Tuning a minibinder against molybdopterin synthase

The target is the molybdopterin synthase catalytic subunit from Chloroflexota.

Target sequence: MKLFEITDQPLSLDEAARRVSRPDCGAITTFAGIVRGETATAEGVRGTDFLNYEAYTEMAEAMMARIGEEIMQQWPKVKAVSILHRVGRLEIGEPSVVIAVATPHRGDGCFEACQYAIERLKAIVPIWKEENWSDGQVWVEGPRQPELAIAYRKPEKNM

Starting minibinder sequence: MYIWYFFKGVPEEDLDKGAEKYVAELKKAYEEEGLEFDPEKAAEAFAKAAKSRSPRLRKIGERIVAKLEELRRKNQ

Structure prediction before any mutation:
């Protein structure tokens, strides 16, 4: 089973959980990122119609696998990590990303590692989206920030 | 995305610098996994962003593709 995958097929939390299930693991944390039906703007809330996701597939899968390696180094009791990301057209309520992390016991880092996975994925994985609003317009622009936003760099753990 | 988070708040005049850093980080991370970074394949993938209906995503994609083409010429 492939633990780190870009797919054009619908995602399942249960599938991600199955991919990380191990006989010596009694805890699994899962996360799903879901397409929301609303976009906040300066003029109020607009309805989101659908999202179109795209990725540099080979690179994205390699970077997701790297996130798994970072997790295994940082939480040595983590036994498996899976990150599945959907591309193509997604409707409101559909998962765009699902993550699962398995540990022997609930206190062995599965919650923390799962949160780490989604934050790192957002920071370094080459995936992009277009929001399609219900009035037919497309926006991805946010307000200008004071500083240049640069790729997140993970501190080295084994020094 | 998450190109969007990498470029969040980056003004238009800094997109070249942002794209240079983005490509350098991707290349570094990919090669650290023991994989050969292919600028031509990467440019083909990011060309989709350069064709976006979103003006900002299109500009970001164009700058990323330009940096990747620069790398391809250096590797020839």
């Amino acid at each position: 089973m492939k633990l780190f995958e870009i797919t054009d097929q619908p995602l399942s939390l249960d599938e991600a959980a199955r991919r990380v299930s191990r006989p010596d693991c009694g805890a699994i944390t899962t996360f799903a990122g879901i397409v929301r039906g609303e976009t906040a703007t300066a003029e109020g809330v607009r309805g989101t119609d659908f999202l179109n996701y795209e990725a540099y597939t080979e690179m994205a899968e390699a970077m997701m696998a790297r996130i798994g390696e970072e997790i295994m180094q940082q939480w040595p009791k983590v036994k498996a990590v899976s990150i599945l990301h959907r591309v193509g057209r997604l409707e409101i309520g559909e998962p765009s990303v699902v993550i699962a992390v398995a540990t022997p016991h609930r206190g062995d880092g599965c919650f923390e590692a799962c949160q780490y996975a989604i934050e790192r994925l957002k920071a370094i994985v080459p995936i992009w989206k277009e929001e399609n609003w219900s009035d037919g317009q497309v926006w991805v622009e946010g307000p200008r920030q004071p500083e240049l936003a640069i790729a997140y760099r993970k501190p080295e753990k084994n020094m | 995305m998450y190109i969007w988070y990498f470029f969040k708040g980056v003004p238009e005049e800094d997109l070249d610098k942002g794209a240079e850093k983005y490509v350098a980080e991707l290349k570094k991370a990919y090669e650290e996994e023991g994989l050969e970074f292919d600028p031509e394949k990467a440019a083909e993938a990011f060309a989709k962003a350069a064709k976006s209906r979103s003006p900002r995503l299109r500009k970001i994609g164009e700058r990323i593709v330009a940096k990747l083409e620069e790398l391809r010429r250096k590797n020839q």

Every structure and binding effect described here is a computed prediction, not a measurement.

Problem: Does E33->L disrupt the binder's association with the target?

Solution: No, predicted association improves. In the binder's second helix, E33 rests against target R66 but sits near the negative charge of target E69. Leucine keeps the R66 contact and adds target A62 and M63, so it probably gains by trading repulsion for nonpolar packing. This design becomes the baseline, the best so far, on which further substitutions are made.

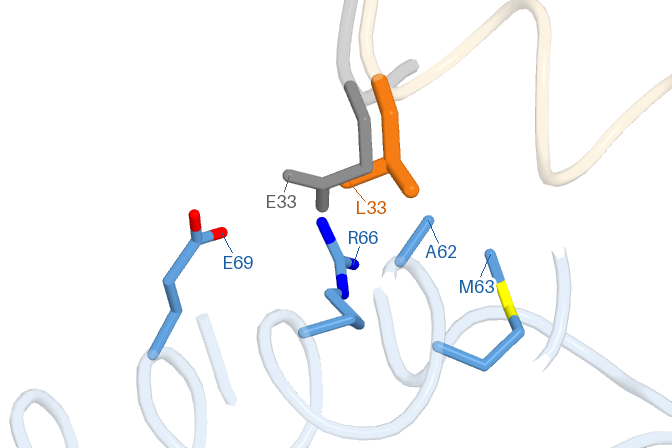
E33->L beside target A62, M63, R66 and E69, with the old side chain gray, the new one orange and target residues blue. The close-ups each come from a single predicted structure, whose polar contacts are dashed; some don't hold up in repeat predictions, and the text doesn't count them.

Problem: What does I3->S/F46->N do to binding?

Solution: It sharply weakens predicted binding, and the baseline stays. Binder I3, in the first helix, makes a backbone hydrogen bond with target I127 and touches target W128. Binder F46, in the third helix, lies against target Y56 and W128. With smaller, polar replacements, no reliable bound structure emerges. Lost hydrophobic cover for W128 is a plausible cause, though neither substitution can be blamed alone.

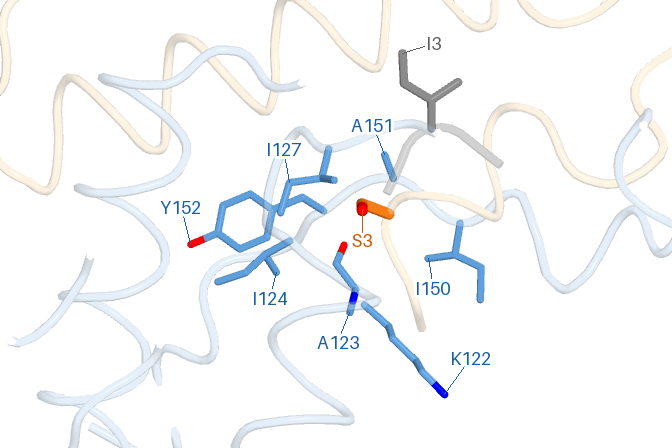
I3->S laid onto the baseline's pose, near target K122, A123, I124, I127 and Y152.

Problem: Does A29->L strengthen how the binder holds onto the target?

Solution: No, modelled binding gets weaker, so the substitution is dropped. Alanine and leucine both touch target M63 from the second helix, while neighboring binder Y30 loses its contact with target A62. In this setting, the extra bulk may nudge the helix without reaching a new partner.

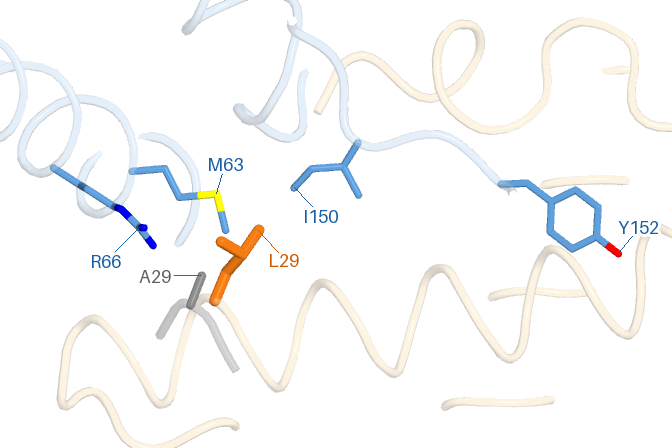
A29->L with target M63, R66, I150 and Y152.

Problem: Is the F46->W variant worth pursuing for binding?

Solution: No, it is predicted to bind far worse, and F46 stays. Tryptophan preserves aromatic character, yet the binder can no longer be placed with confidence. The space phenylalanine fills against target Y56 and W128 may be too tight for a double ring.

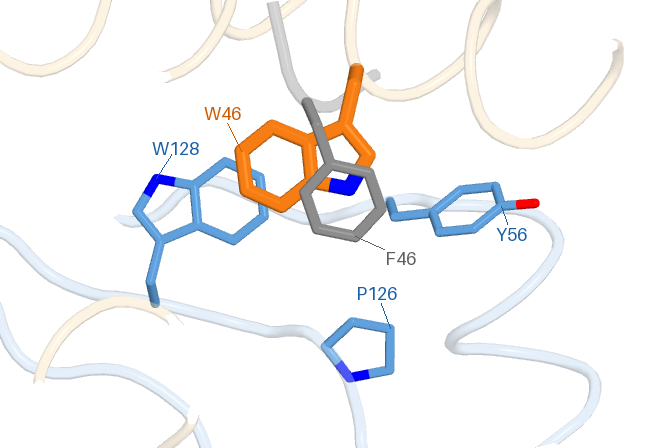
F46->W with target Y56, P126 and W128.

Problem: Does Y2->S/F6->Y disrupt association with the target?

Solution: Yes, computed association is severely disrupted, and the pair is discarded. In the binder's opening loop, Y2 hydrogen bonds to target H85, nestles against target L121, K122 and I127, and makes backbone hydrogen bonds with target K122 and V125. Binder F6, in the first helix, touches target A151. The variant has no dependable pose. Serine presumably cannot fill the tyrosine's place, but the new hydroxyl at position 6 could also contribute.

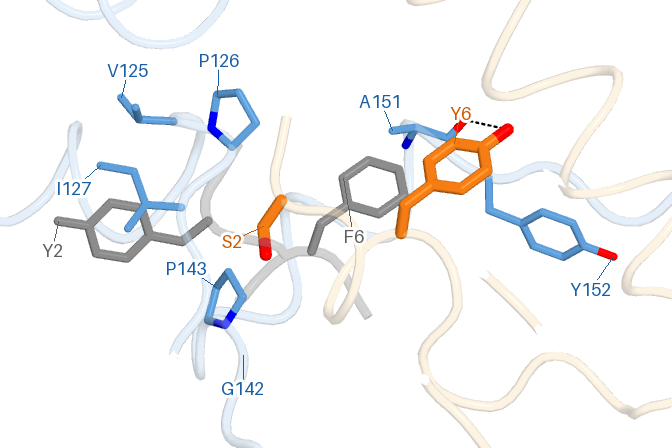
Y2->S/F6->Y near target V125, P126, I127, A151 and Y152.

Problem: What does Y2->W/F46->W do to binding?

Solution: It greatly weakens predicted binding, leaving the baseline unchanged. Larger rings replace the tyrosine by target H85 and the phenylalanine by target W128, and the bound arrangement becomes uncertain. Since F46->W does similar damage alone, this design says little about tryptophan at position 2.

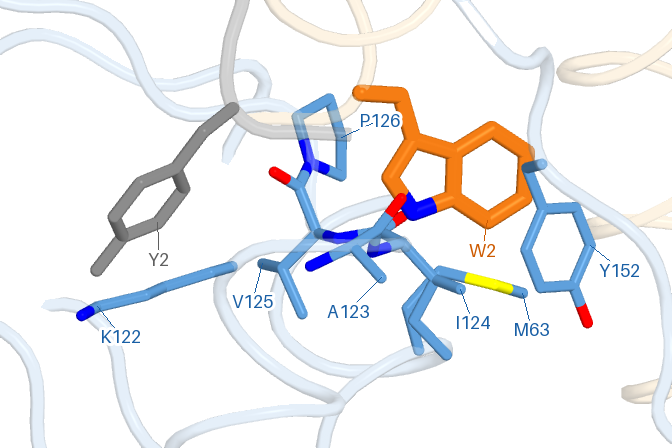
Y2->W laid onto the baseline's pose, near target K122, A123, I124, V125 and P126.

Problem: Does L57->K strengthen the binder's hold?

Solution: No, the modelled hold gets weaker, so L57 remains. From the fourth helix, leucine leans on target W128, whereas lysine hydrogen bonds to the backbone of target K129. Other contacts rearrange, with binder F46 trading target Y56 for P126 and binder M1 losing its backbone bond to target I124. The new polar contact apparently does not repay the lost packing.

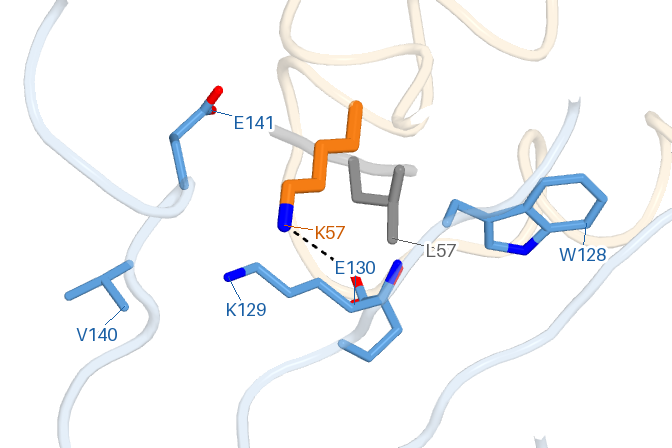
L57->K with target W128, K129, E130, V140 and E141.

Problem: Is the L26->Y variant worth pursuing?

Solution: No, it is expected to bind far worse and is set aside. Binder L26, in the second helix, meets target P126. With tyrosine there is no trustworthy complex to inspect, but a long, rigid ring with a polar tip may fit this nonpolar spot poorly.

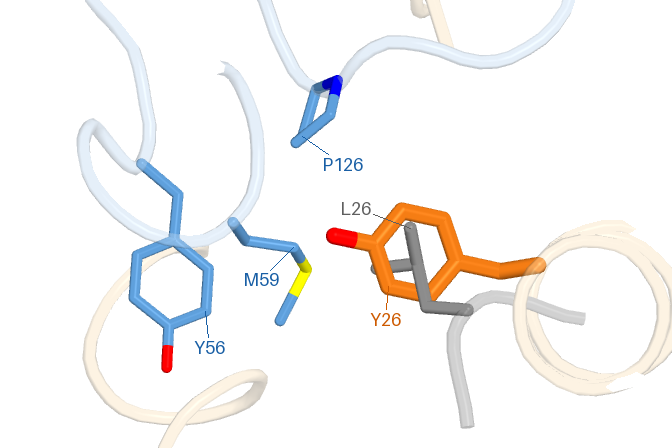
L26->Y with target Y56, M59 and P126.

Problem: Does Y30->M disrupt the binder's association with the target?

Solution: No, association is predicted to improve. Binder Y30, in the second helix, hydrogen bonds to target E58 and lies against E58, M59 and A62. Methionine instead contacts target M59 and M63, and the binder shifts, moving its A29 from target M63 to I124 and bringing its W4 against target Y53. A flexible, nonpolar chain may let the helix settle better on the two methionines. Y30->M joins the baseline.

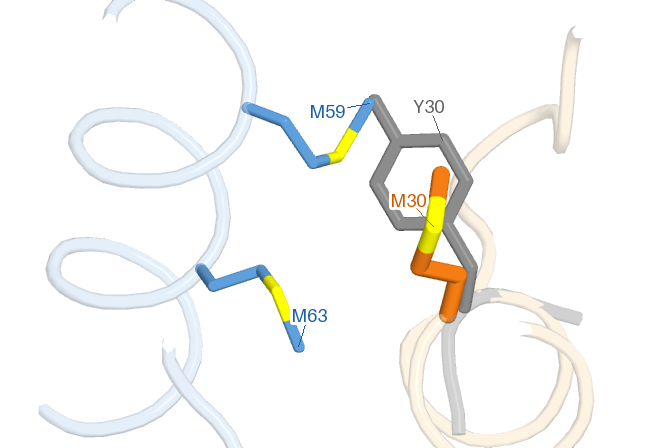
Y30->M with target M59 and M63, the old binder laid onto the new pose.

Problem: What does A42->L do to binding?

Solution: It weakens computed binding by a wide margin, so A42 stays. This alanine in the third helix sits against target Y56. Leucine reaches target M59 instead, while binder L35 loses M59 and binder L26 loses target M63. Despite a new salt bridge from binder E32 to target R120, the larger side chain seems to unsettle the surrounding packing.

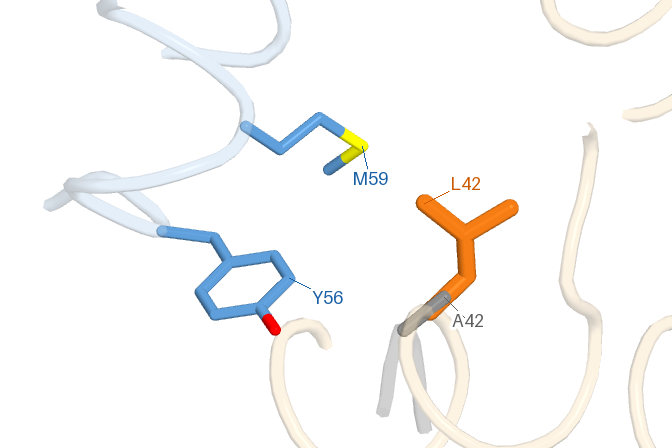
A42->L with target Y56 and M59.

Problem: Does E12->Y/A29->L strengthen how the binder holds onto the target?

Solution: Yes, predicted binding strengthens, and both substitutions enter the baseline. Binder position 12, in a loop, has no lasting target contact before or after, and position 29 touches target I124 either way. Binder Y5 gains a hydrogen bond to target K122, while binder L26 and M30 lose target M63. A29->L was unfavorable earlier, so the shifted pose may now leave room for it, or Y12 may help indirectly. This design cannot separate the two.

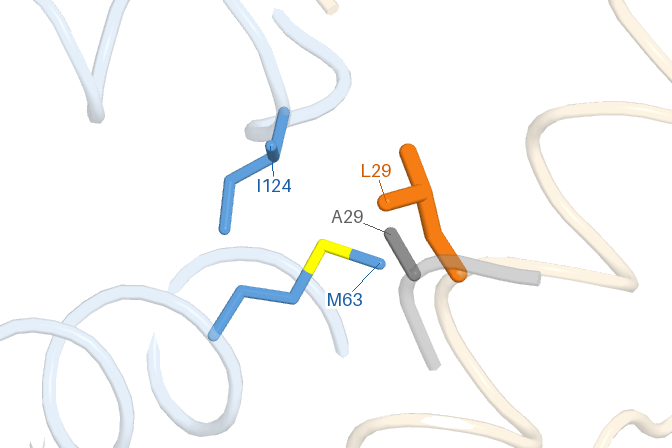
A29->L with target M63 and I124.

Problem: Is the E25->Q variant worth pursuing for binding?

Solution: No, it is modelled to bind worse, and E25 is kept. The substitution removes a negative charge from the second helix, but neither residue consistently touches the target. Contacts shuffle elsewhere, including the loss of binder W4 against target I127, without clearly explaining the result.

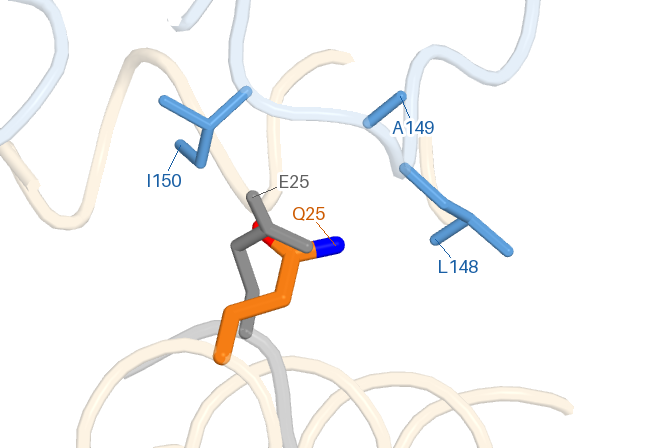
E25->Q with target L148, A149 and I150.

Problem: Does A49->I disrupt association with the target?

Solution: Yes, predicted association suffers badly, and the baseline stands. Both residues touch target W128 from the third helix, but with isoleucine, binder L57 loses that ring and binder K48 loses its hydrogen bond to the backbone of target A55. The branched side chain probably props apart surfaces that alanine lets close.

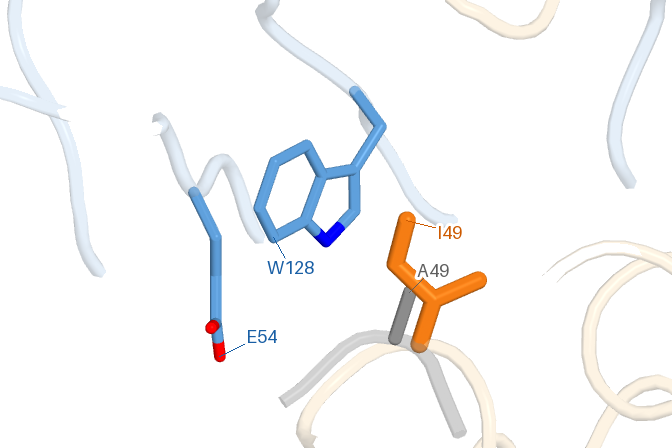
A49->I with target E54 and W128.

Problem: What does F46->Y do to binding?

Solution: It weakens modelled binding, so phenylalanine stays. Tyrosine still meets target W128, but binder M1 loses target A123, and binder I3 and W4 lose their backbone bond and packing, respectively, with target I127. Accommodating just one extra hydroxyl appears to disturb the binder's N-terminal segment.

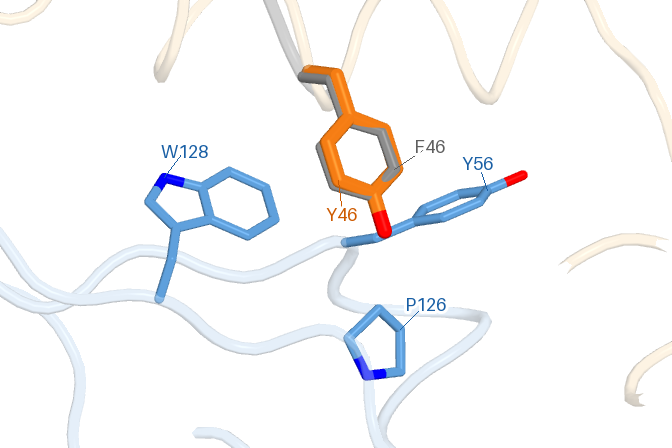
F46->Y with target Y56, P126 and W128.

Problem: Does L33->E strengthen the binder's hold?

Solution: Yes, the predicted hold strengthens, and glutamate returns to the baseline. Like leucine, it lies against target M63 and R66, and it replaces a backbone hydrogen bond to R66 with a salt bridge, although target E69 remains close. Binder L26 and L29 also gain target M59, which binder L35 loses. The starting glutamate had no such salt bridge, so the intervening substitutions may have positioned it to make better use of its charge.

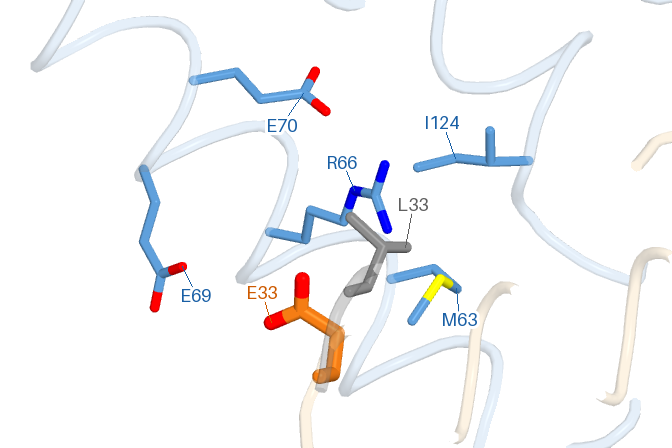
L33->E with target M63, R66, E69, E70 and I124.

Problem: Is the L26->F/A42->S variant worth pursuing?

Solution: No, its computed binding is far worse, and neither substitution is kept. In the baseline, binder L26 touches target M59 and binder A42 touches target Y56, while the variant has no convincing docked position. The result echoes L26->Y, suggesting that rings fit poorly at 26, but a polar serine at 42 may share the blame.

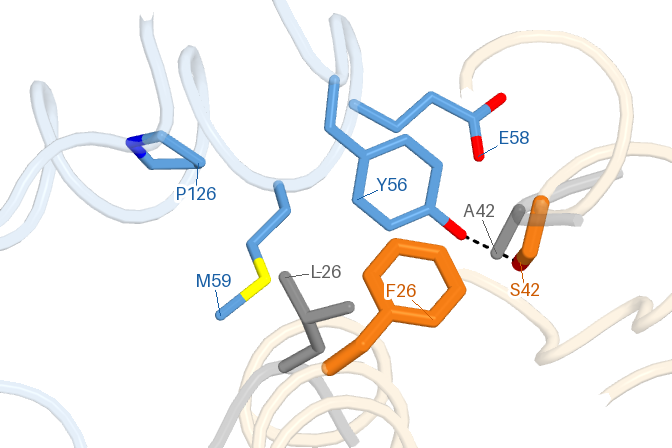
L26->F/A42->S with target Y56, E58, M59 and P126.

Problem: Does Y2->I disrupt the binder's association with the target?

Solution: Yes, predicted association is heavily disrupted, so Y2 stays. No reliable pose remains. Isoleucine is hydrophobic, but it lacks both the hydroxyl for bonding to target H85 and the flat ring that fits against target L121, K122 and I127. Nonpolar character alone seems insufficient here.

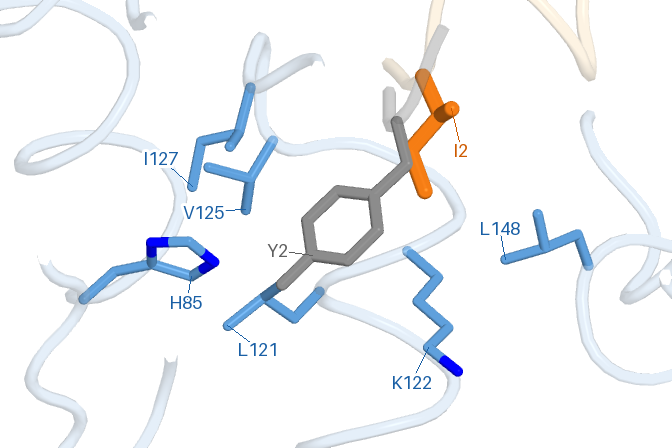
Y2->I with target H85, L121, K122, V125, I127 and L148.

The best design in the series carries E12->Y/A29->L/Y30->M. It is predicted to bind far better than the start, with a confidently modelled interface.

Final sequence: MYIWYFFKGVPYEDLDKGAEKYVAELKKLMEEEGLEFDPEKAAEAFAKAAKSRSPRLRKIGERIVAKLEELRRKNQ

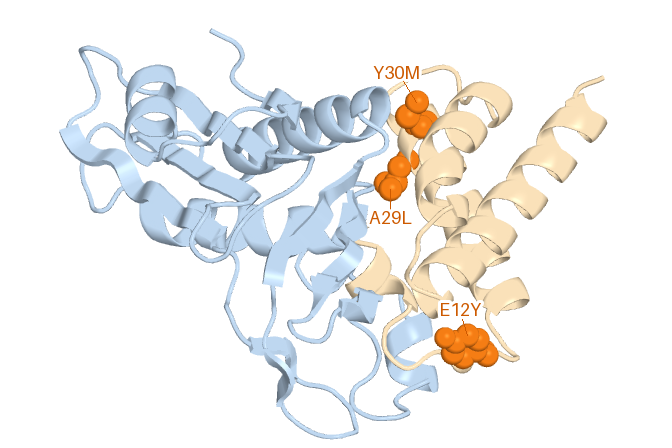
The final complex, with the target pale blue, the binder pale orange and side chains that differ from the start as orange spheres.

The predictions favor a binder whose first residues form backbone hydrogen bonds along the target's K122 to I127 stretch, with a tyrosine at binder position 2 reaching target H85. Around target Y56 and W128, they favor closely fitted nonpolar side chains on the binder: phenylalanine at 46, leucine at 57 and small alanines at 42 and 49. Against target M59, M63 and I124, they favor the binder's nonaromatic L26 and M30, along with L29, whose benefit appears only together with Y12 after the pose shifts. Binder E32 and E33 form salt bridges with target R66, though leucine is preferred at 33 in the starting context, where glutamate makes no bridge.

The predictions disfavor extra bulk at binder positions 26, 42, 46 and 49, loss of the tyrosine at 2, lysine at 57 and glutamine at 25. At positions 29 and 33, the favored side chain appears to depend on the rest of the binder, so each is worth rechecking whenever the pose moves.